# Side-chain swaps in a minibinder against a BrnT family toxin

The target is a bacterial toxin of the BrnT family, and the binder is a 93-residue minibinder that meets it with two helices.

Target sequence: MNFEGFEWDNGNKEKNLIKHDVTRDEVEEVFYNKVKYRRANNSRYHLFGQTAAGRCLFVVFEFKSTLVRVISARDMTQKERRYYDQK

Starting binder: HLSEAEEARRFKERVKKRIAQAMRLVYQQIQAAKKHGYDQSVIDNLKAILSRGRNLFRQMRNAATKAEREKVAADFKAFIEDHPDLLAGVEAQ

Backbone model:
């Protein structure tokens, strides 16, 4: 996955911390580890990844030019964990 | 026979693996504290410790020179030593 960084502004920078107890640092870390991701629609992707500490996150994101804009990030459900663990 | 670049990559991966091990132990304690209804101040302290570990992990990922890699490794050793009960069994390298 090629990108140059993350876009954080007032619309998304605190949302996932407040809603899901997921920090921006945790979300960013997931993108640099082993991920599975797939296109959800024309502009959005679903990403399944893990922090160094082992926290499994489901992330919805889109590309804004060369940047990643995180739409939402939360812990995986059991079903999502099974998908992530598949070969 | 390894190149200097390959030796740097292997050093970084080894130390990052140990930092990740420390972070995993702290994360497990946070989850246990939440499950057992510990006071939020205890959970917040553990979260701060986890954040220190994450910062070291990021610093090692981004380290570009031997001096930078060695400084992060030394800072990680100090981090382990600051939390001997919580991080028992974690090696610095």
């Amino acid at each position: 996955m090629n990108f140059e960084g993350f876009e954080w502004d007032n619309g998304n920078k605190e949302k996932n911390l407040i809603k899901h107890d997921v920090t921006r640092d945790e979300v960013e870390e997931v993108f640099y580890n082993k991920v599975k991701y797939r296109r959800a629609n024309n502009s959005r992707y679903h990403l399944f990844g893990q922090t160094a500490a082992g926290r499994c996150l489901f992330v919805v994101f889109e590309f804004k030019s060369t940047l990643v804009r995180v739409i939402s990030a939360r812990d995986m459900t059991q079903k999502e964990r099974r998908y992530y663990d598949q070969k | 026979h390894l190149s200097e670049a390959e030796e740097a990559r292997r050093f970084k991966e080894r130390v990052k693996k140990r930092i990740a091990q420390a972070m995993r132990l702290v994360y497990q304690q946070i989850q246990a504290a939440k499950k057992h209804g510990y006071d939020q101040s205890v959970i917040d302290n553990l979260k701060a410790i986890l954040s220190r570990g994450r910062n070291l992990f990021r610093q090692m990922r981004n380290a570009a020179t031997k001096a930078e890699r060695e400084k992060v490794a030394a800072d990680f050793k100090a981090f382990i030593e600051d939390h001997p009960d919580l991080l028992a069994g974690v090696e610095a390298q």

The site on the target includes an acidic helix carrying Asp25, Glu26, Glu28, Glu29 and Tyr32. Loops contribute Asp21, Asn33 and a small nonpolar patch at Ala52 and Ala53, while Thr51, Arg55 and Asp75 sit on strands.

All structures and binding effects here are computed with a model, not measured. Each variant is built on the best design so far, the baseline, and compared with it. Swaps are always in the binder.

## Ala20→Ser and Lys34→Tyr

Both positions are on helix 1, where Ala20 rests against the target's Ala52 and Lys34 forms a salt bridge with its Asp21. The variant ranks lower. The binder moves, and Ser20 adds a hydrogen bond to the Ala52 backbone, but Tyr34 only grazes Asp21. The lost charge pair may outweigh the new bond.

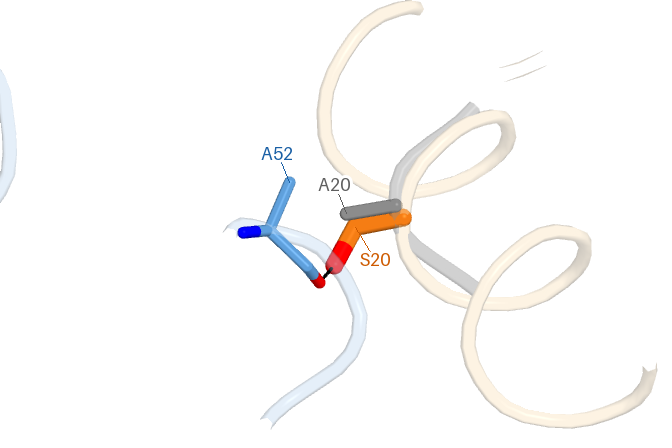
Ala20→Ser beside the target's Ala52, with the old side chain gray, the new one orange and target residues blue. The close-ups each come from a single predicted structure, whose polar contacts are dashed; the discussion ignores those that don't recur across predictions.

## Lys34→Gly and Arg61→Leu

Lys34 pairs with the target's Asp21, and Arg61, on helix 2, lies against its Tyr32. Predicted affinity falls sharply, and the model cannot place the binder reliably. Both swaps remove positive charge facing an acidic surface, and glycine also tends to weaken helices, so either could be responsible.

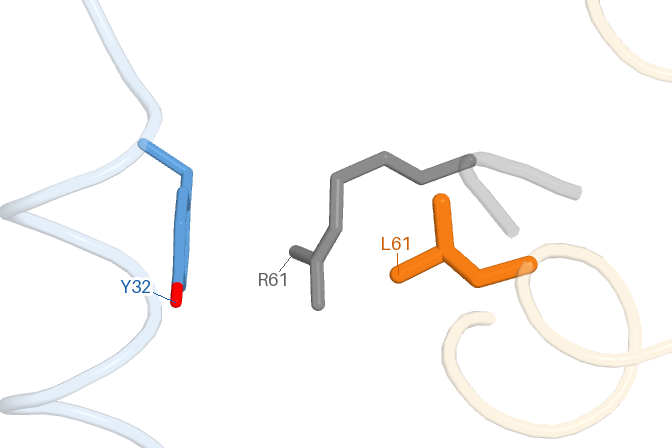
Arg61→Leu with the target's Tyr32.

## Tyr27→Phe and Arg58→Leu

Tyr27 on helix 1 contacts the target's Ala53 and Arg55, while Arg58 on helix 2 just reaches its Asp25. This pair is predicted to be very damaging, leaving no dependable binding mode. The lost hydroxyl, the lost charge or both may matter.

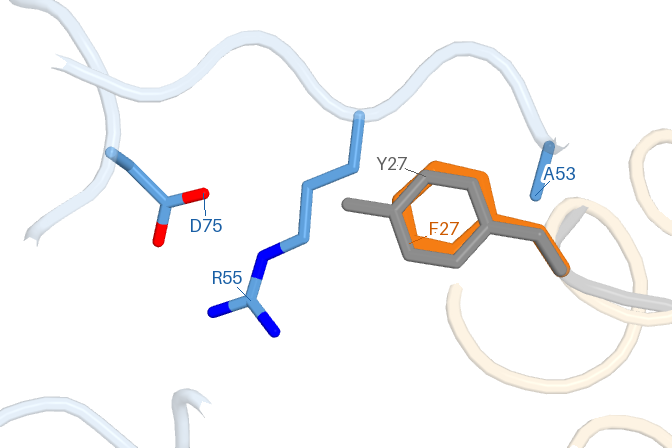
Tyr27→Phe, overlaid on the baseline's pose, with the target's Ala53, Arg55 and Asp75.

## Ala20→Asp and Arg54→Ser

Ala20 touches the target's Ala52. Arg54, on helix 2, lies along the target's Asp25 and forms salt bridges with Glu26 and Glu29. Predicted affinity rises, and this becomes the baseline.

Asp20 keeps the Ala52 contact, while Ser54 touches Asp25 and hydrogen-bonds to Glu29. The binder also resettles, bringing its Lys16 into a hydrogen bond with the target's Asn33. Giving up salt bridges looks costly, but a shorter side chain may let the helices seat better. This variant alone cannot divide the credit.

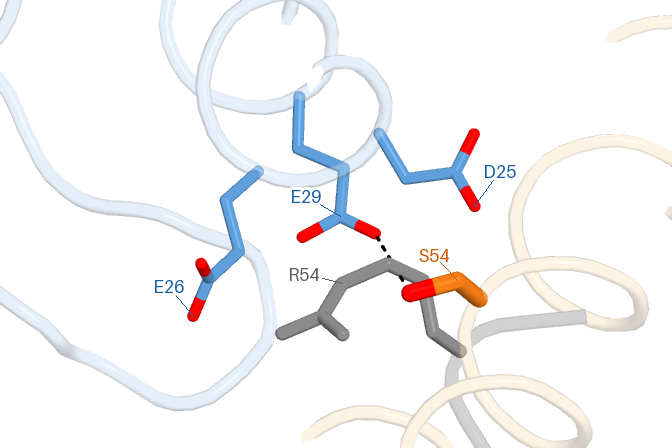
Arg54→Ser with the target's Asp25, Glu26 and Glu29.

## Asp20→Ala and Met23→Tyr

Asp20 contacts the target's Ala52, and Met23, a turn along helix 1, covers both Ala52 and Ala53. The variant ranks far lower, with an uncertain placement. A rigid ring may fit the patch less well than flexible methionine, but losing the aspartate could also explain it.

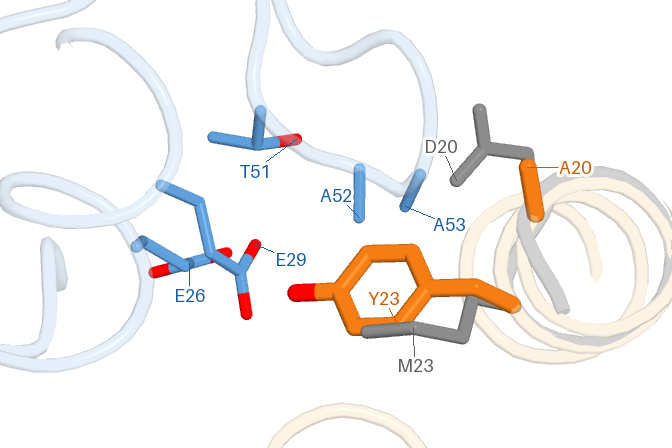
Met23→Tyr and Asp20→Ala, overlaid on the baseline's pose, near the target's Glu26, Glu29, Thr51, Ala52 and Ala53.

## Leu50→Asn and Arg61→Ala

Leu50 on helix 2 brushes the target's Glu26 and Ala53, and Arg61 leans on its Tyr32. Together the swaps are predicted to be very harmful. Asn50 finds no lasting partner, and the binder's Lys16 loses its hydrogen bond. Ala61 still touches Tyr32, and the binder's Arg58 reaches the target's Glu28 and Tyr32, but this apparently cannot replace the larger side chain at 61 or the leucine at 50.

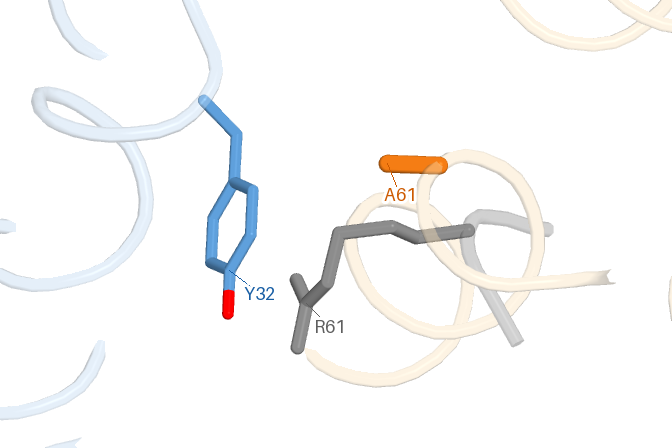
Arg61→Ala with the target's Tyr32.

## Arg58→Pro and Arg61→Leu

In this baseline, Arg58 forms a salt bridge with the target's Asp25, and Arg61 contacts its Tyr32. Predicted affinity is far lower, and no convincing complex emerges. Besides the lost charges, proline probably distorts helix 2 because it lacks a backbone NH for hydrogen bonding.

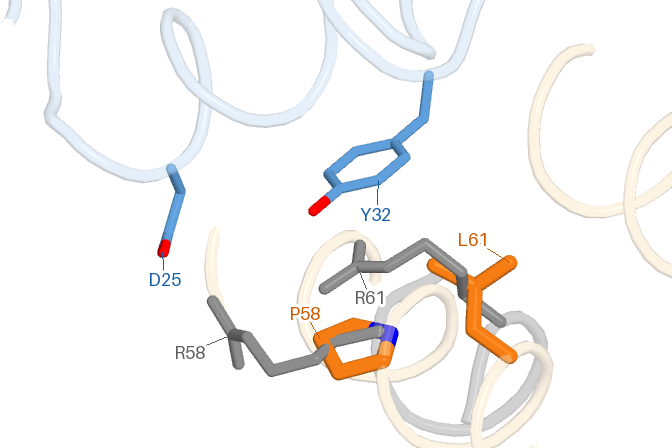
Arg61→Leu and Arg58→Pro, overlaid on the baseline's pose, with the target's Asp25 and Tyr32.

## Met23→Tyr and Phe57→Ser

Met23 covers the target's Ala52 and Ala53, while Phe57 on helix 2 lies against its Glu29, Tyr32 and Ala52. This variant ranks lower.

The binder slides, so that Tyr23 meets Glu26 and Ser57 hardly reaches Glu29. New polar links appear, from the binder's Lys16, Tyr27 and Gln31 to the target's Glu29, Asp75 and Asp21, respectively. However, Asp20 leaves Ala52 and Tyr27 leaves Ala53, suggesting that polar gains are a poor trade for covering the alanine patch.

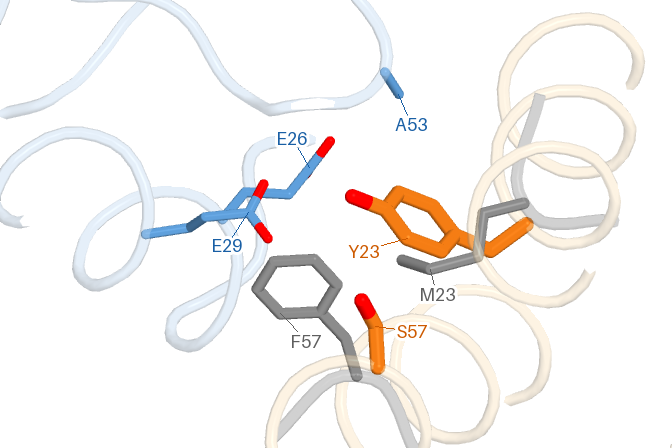
Met23→Tyr and Phe57→Ser, with the baseline binder overlaid on the new pose, near the target's Glu26, Glu29 and Ala53.

## Arg61→Gln

Only Arg61, which rests on the target's Tyr32, changes here. The swap is predicted to be highly damaging, and the model no longer settles on a binding mode. That isolates Arg61 as important. Glutamine is polar but shorter and neutral, so reach, charge or both probably count.

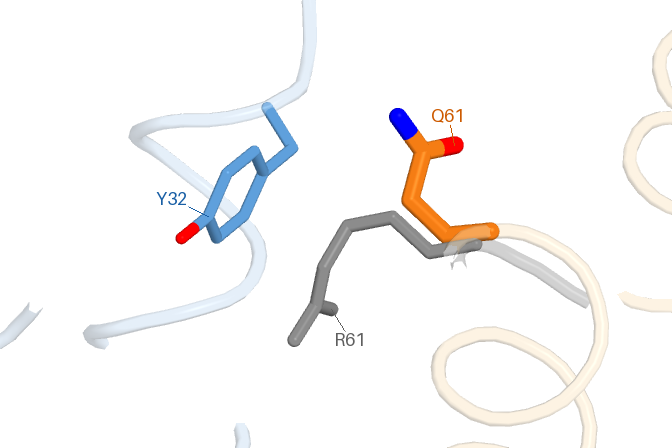
Arg61→Gln, overlaid on the baseline's pose, with the target's Tyr32.

## Asp20→Phe and Arg61→Gln

Asp20 sits against the target's Ala52, and Arg61 against its Tyr32. Predicted affinity drops steeply.

In a shifted complex, Phe20 spreads over the target's Glu29, Tyr32, Asn33 and Ala52, and Gln61 hydrogen-bonds to the target's Glu28 and Arg24 backbone. The binder's Met23 leaves Ala53, its Tyr27 leaves Arg55, and its Glu13 comes close to the like-charged Glu28. The new contacts seem to come at the expense of the central ones.

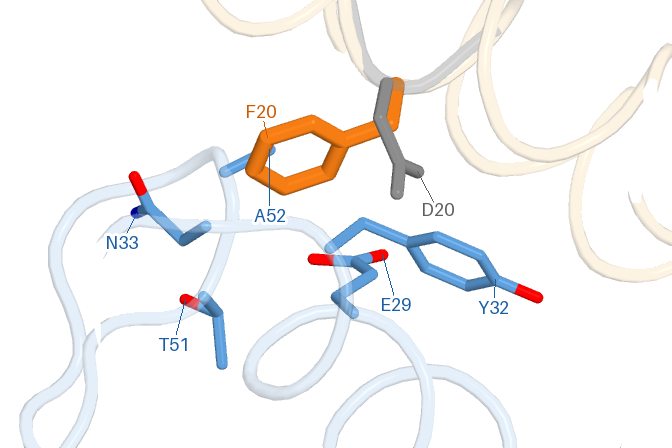
Asp20→Phe, with the baseline binder overlaid on the new pose, among the target's Glu29, Tyr32, Asn33, Thr51 and Ala52.

## Leu50→Tyr and Ser51→Thr

These helix 2 neighbors make only glancing contact, Leu50 with the target's Glu26 and Ala53, and Ser51 with its Asp25. Predicted affinity is lower.

Tyr50 hydrogen-bonds to Glu26 and lies against Ala53, while Thr51 has no steady partner. The binder's Arg24 gains contact with Ala53, and its Arg61 pairs with the target's Glu28. These contacts don't explain the decline, though β-branched threonine may sit poorly in the helix.

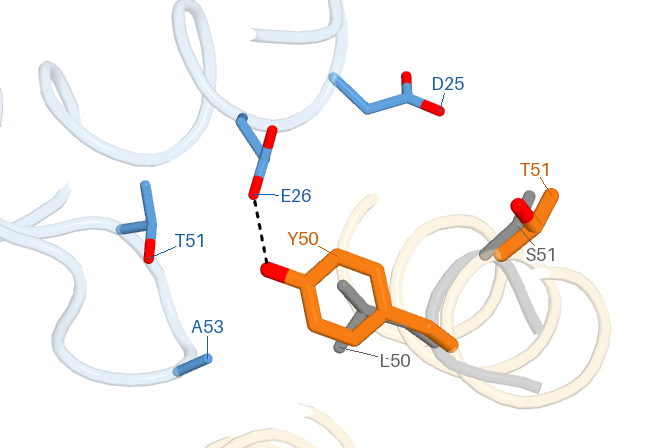
Leu50→Tyr and Ser51→Thr with the target's Asp25, Glu26, Thr51 and Ala53.

## Tyr27→Lys and Phe57→Ala

Tyr27 contacts the target's Ala53 and hydrogen-bonds to its Arg55, while Phe57 meets its Glu29, Tyr32 and Ala52. The variant ranks much lower and cannot be docked with confidence. Lysine would put positive charge near Arg55, and alanine removes most of the nonpolar surface at 57. Either could hurt.

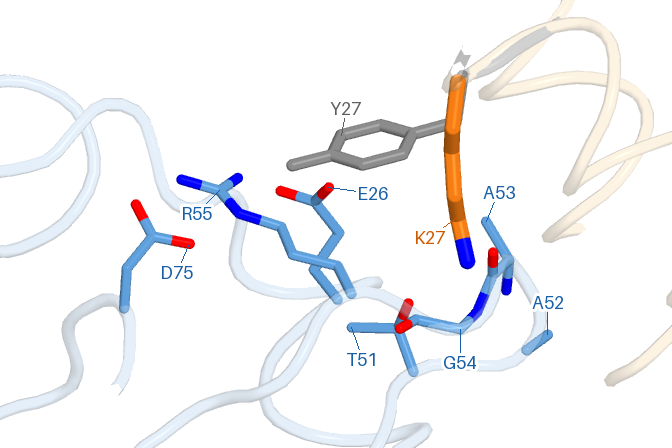
Tyr27→Lys, overlaid on the baseline's pose, near target residues including Ala53, Arg55 and Asp75.

## Leu50→Tyr and Glu91→Lys

Leu50 skims the target's Glu26 and Ala53, while Glu91, in a loop near the binder's C-terminus, has no regular target contact. The pair is predicted to be helpful and becomes the baseline.

Tyr50 again hydrogen-bonds to Glu26 and contacts Ala53, and the same gains appear at the binder's Arg24 and Arg61. Lys91 stays off the interface, although its charge may suit an acidic partner. Tyr50 is the likely source of the new contacts, but it ranks lower when paired with the binder's Thr51, so the companion swap matters too.

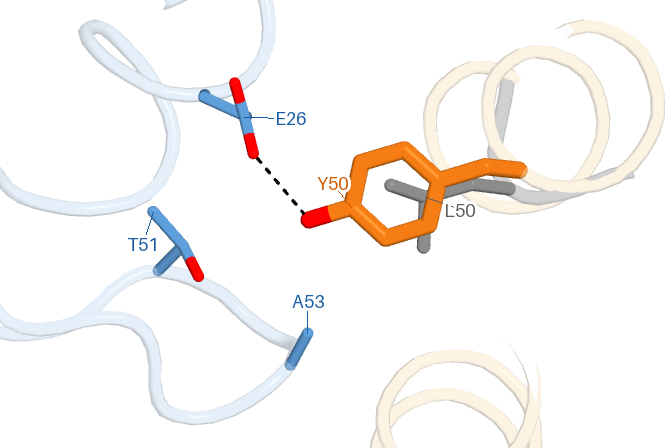
Leu50→Tyr with the target's Glu26, Thr51 and Ala53.

## Asp20→Ala

This swap restores the starting residue at a position touching the target's Ala52. Predicted affinity falls a long way, and the binder's placement becomes unreliable. Asp20 therefore matters in this background, though its modest contact with Ala52 doesn't explain why.

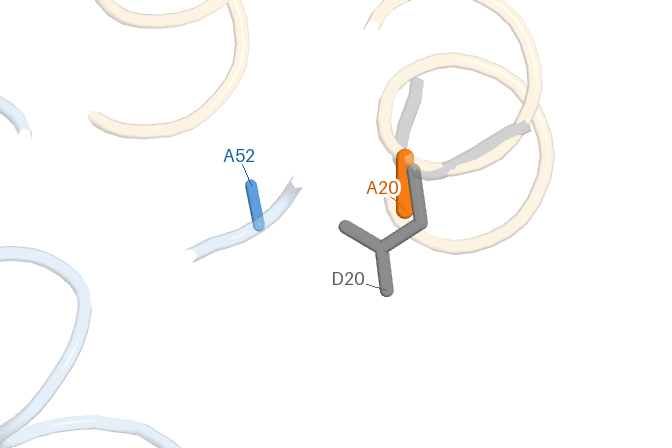
Asp20→Ala, overlaid on the baseline's pose, with the target's Ala52.

## Phe57→Val

Phe57 lies against the target's Glu29, Tyr32 and Ala52. The swap is predicted to be advantageous, and it joins the baseline.

Val57 keeps Glu29 and Ala52 but gives up Tyr32, and the binder's Ser54 loses its hydrogen bond to Glu29. A compact hydrophobic group may simply fit more easily than a ring. Serine and alanine may be too polar or too small, though both come paired with other swaps.

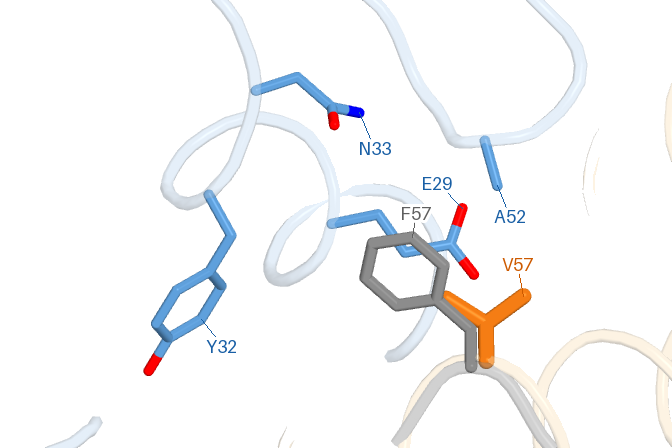
Phe57→Val with the target's Glu29, Tyr32, Asn33 and Ala52.

## Lys47→Gln and Arg58→Tyr

Both helix 2 residues form salt bridges, Lys47 with the target's Asp21 and Arg58 with its Asp25. The variant ranks far lower, with no trustworthy arrangement of the two proteins. Neutral replacements probably weaken the charge match, although the separate costs are unknown.

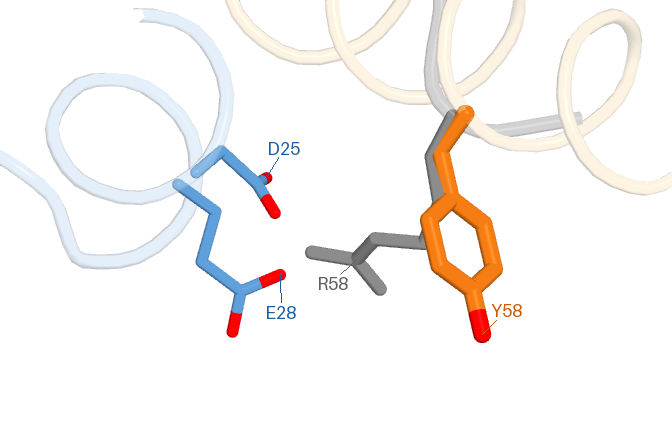
Arg58→Tyr, overlaid on the baseline's pose, with the target's Asp25 and Glu28.

## Arg61→Thr

Arg61 now pairs with the target's Glu28 as well as lying on its Tyr32. Replacing it is predicted to be very harmful. Thr61 makes no sustained contact, and the binder shifts, taking its Met23 off the target's alanine patch despite new hydrogen bonds from its Gln31 and Lys47. The arginine seems to hold the wider interface in register.

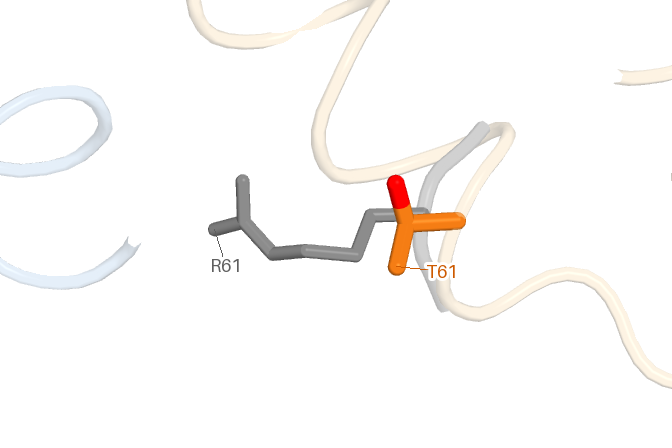
Arg61→Thr, with the baseline binder overlaid on the new pose and no target residue close enough to draw.

## Asp20→Thr and Arg61→Gln

Asp20 touches the target's Ala52, and Arg61 engages its Glu28 and Tyr32. Predicted affinity is much lower, and the model finds no clear way to dock the binder. Given the earlier single swap, Gln61 could account for this, so little can be said about Thr20.

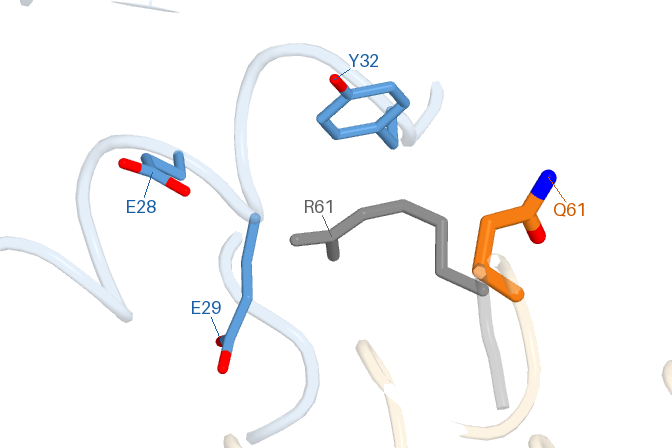
Arg61→Gln, overlaid on the baseline's pose, with the target's Glu28, Glu29 and Tyr32.

## Asp20→Phe and Ser54→Arg

Asp20 meets the target's Ala52, and Ser54 its Asp25. This combination is predicted to be severely damaging. Arg54 regains salt bridges with the target's Glu26 and Glu29, but the binder docks differently, with Phe20 against Glu28, Glu29 and Tyr32. Both Phe20 variants move the binder, which suggests that the ring draws helix 1 toward the target's acidic helix.

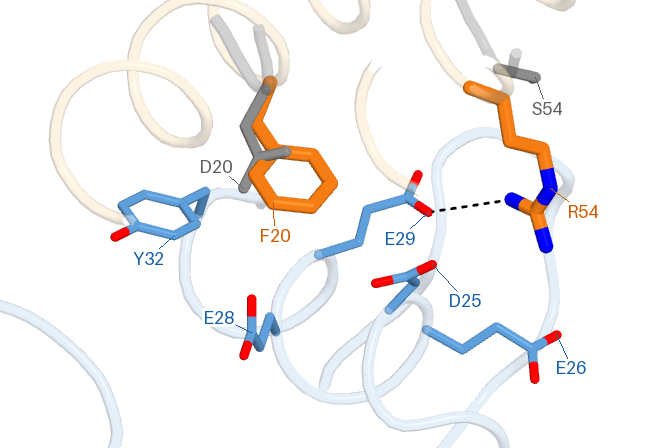
Asp20→Phe and Ser54→Arg, with the baseline binder overlaid on the new pose, by the target's Asp25, Glu26, Glu28, Glu29 and Tyr32.

## The final design and what this target wants

The best design is the Phe57→Val variant, which also carries Ala20→Asp, Arg54→Ser, Leu50→Tyr and Glu91→Lys. It ranks far higher than the starting binder, and its interface is predicted with confidence.

Final binder: HLSEAEEARRFKERVKKRIDQAMRLVYQQIQAAKKHGYDQSVIDNLKAIYSRGSNLVRQMRNAATKAEREKVAADFKAFIEDHPDLLAGVKAQ

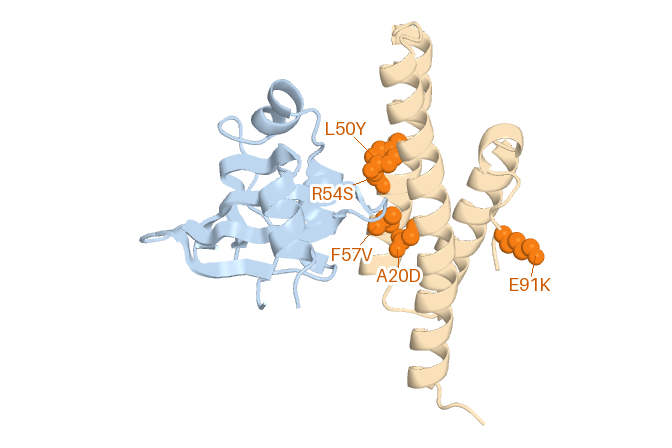
The final complex, with the target pale blue, the binder pale orange and side chains that differ from the start as orange spheres.

The predictions favor a binder that covers the target's Ala52 and Ala53 and surrounds that patch with well-placed charges. On helix 1, this means Asp20 against Ala52, flexible Met23 across both alanines, Arg24 beside Ala53, and Tyr27 reaching the target's Arg55. On helix 2, it means compact, hydrophobic Val57 and small Ser54, with Tyr50 offering a hydroxyl to the target's Glu26.

Long, positively charged side chains suit the acidic rim. The binder's Lys34 and Lys47 pair with the target's Asp21, its Arg58 with Asp25, and its Arg61 with Glu28 while lying on Tyr32. Single swaps support Arg61, Asp20 and Val57 most directly, and the other preferences rest on paired swaps or contacts alone.

The predictions argue against shortening or neutralizing Arg61 and against returning Asp20 to alanine. More tentatively, they disfavor aromatic rings at 20 or 23, stripping the other rim charges, and putting proline or glycine in the helices. Extra contacts deserve caution when they pull the binder off the alanine patch.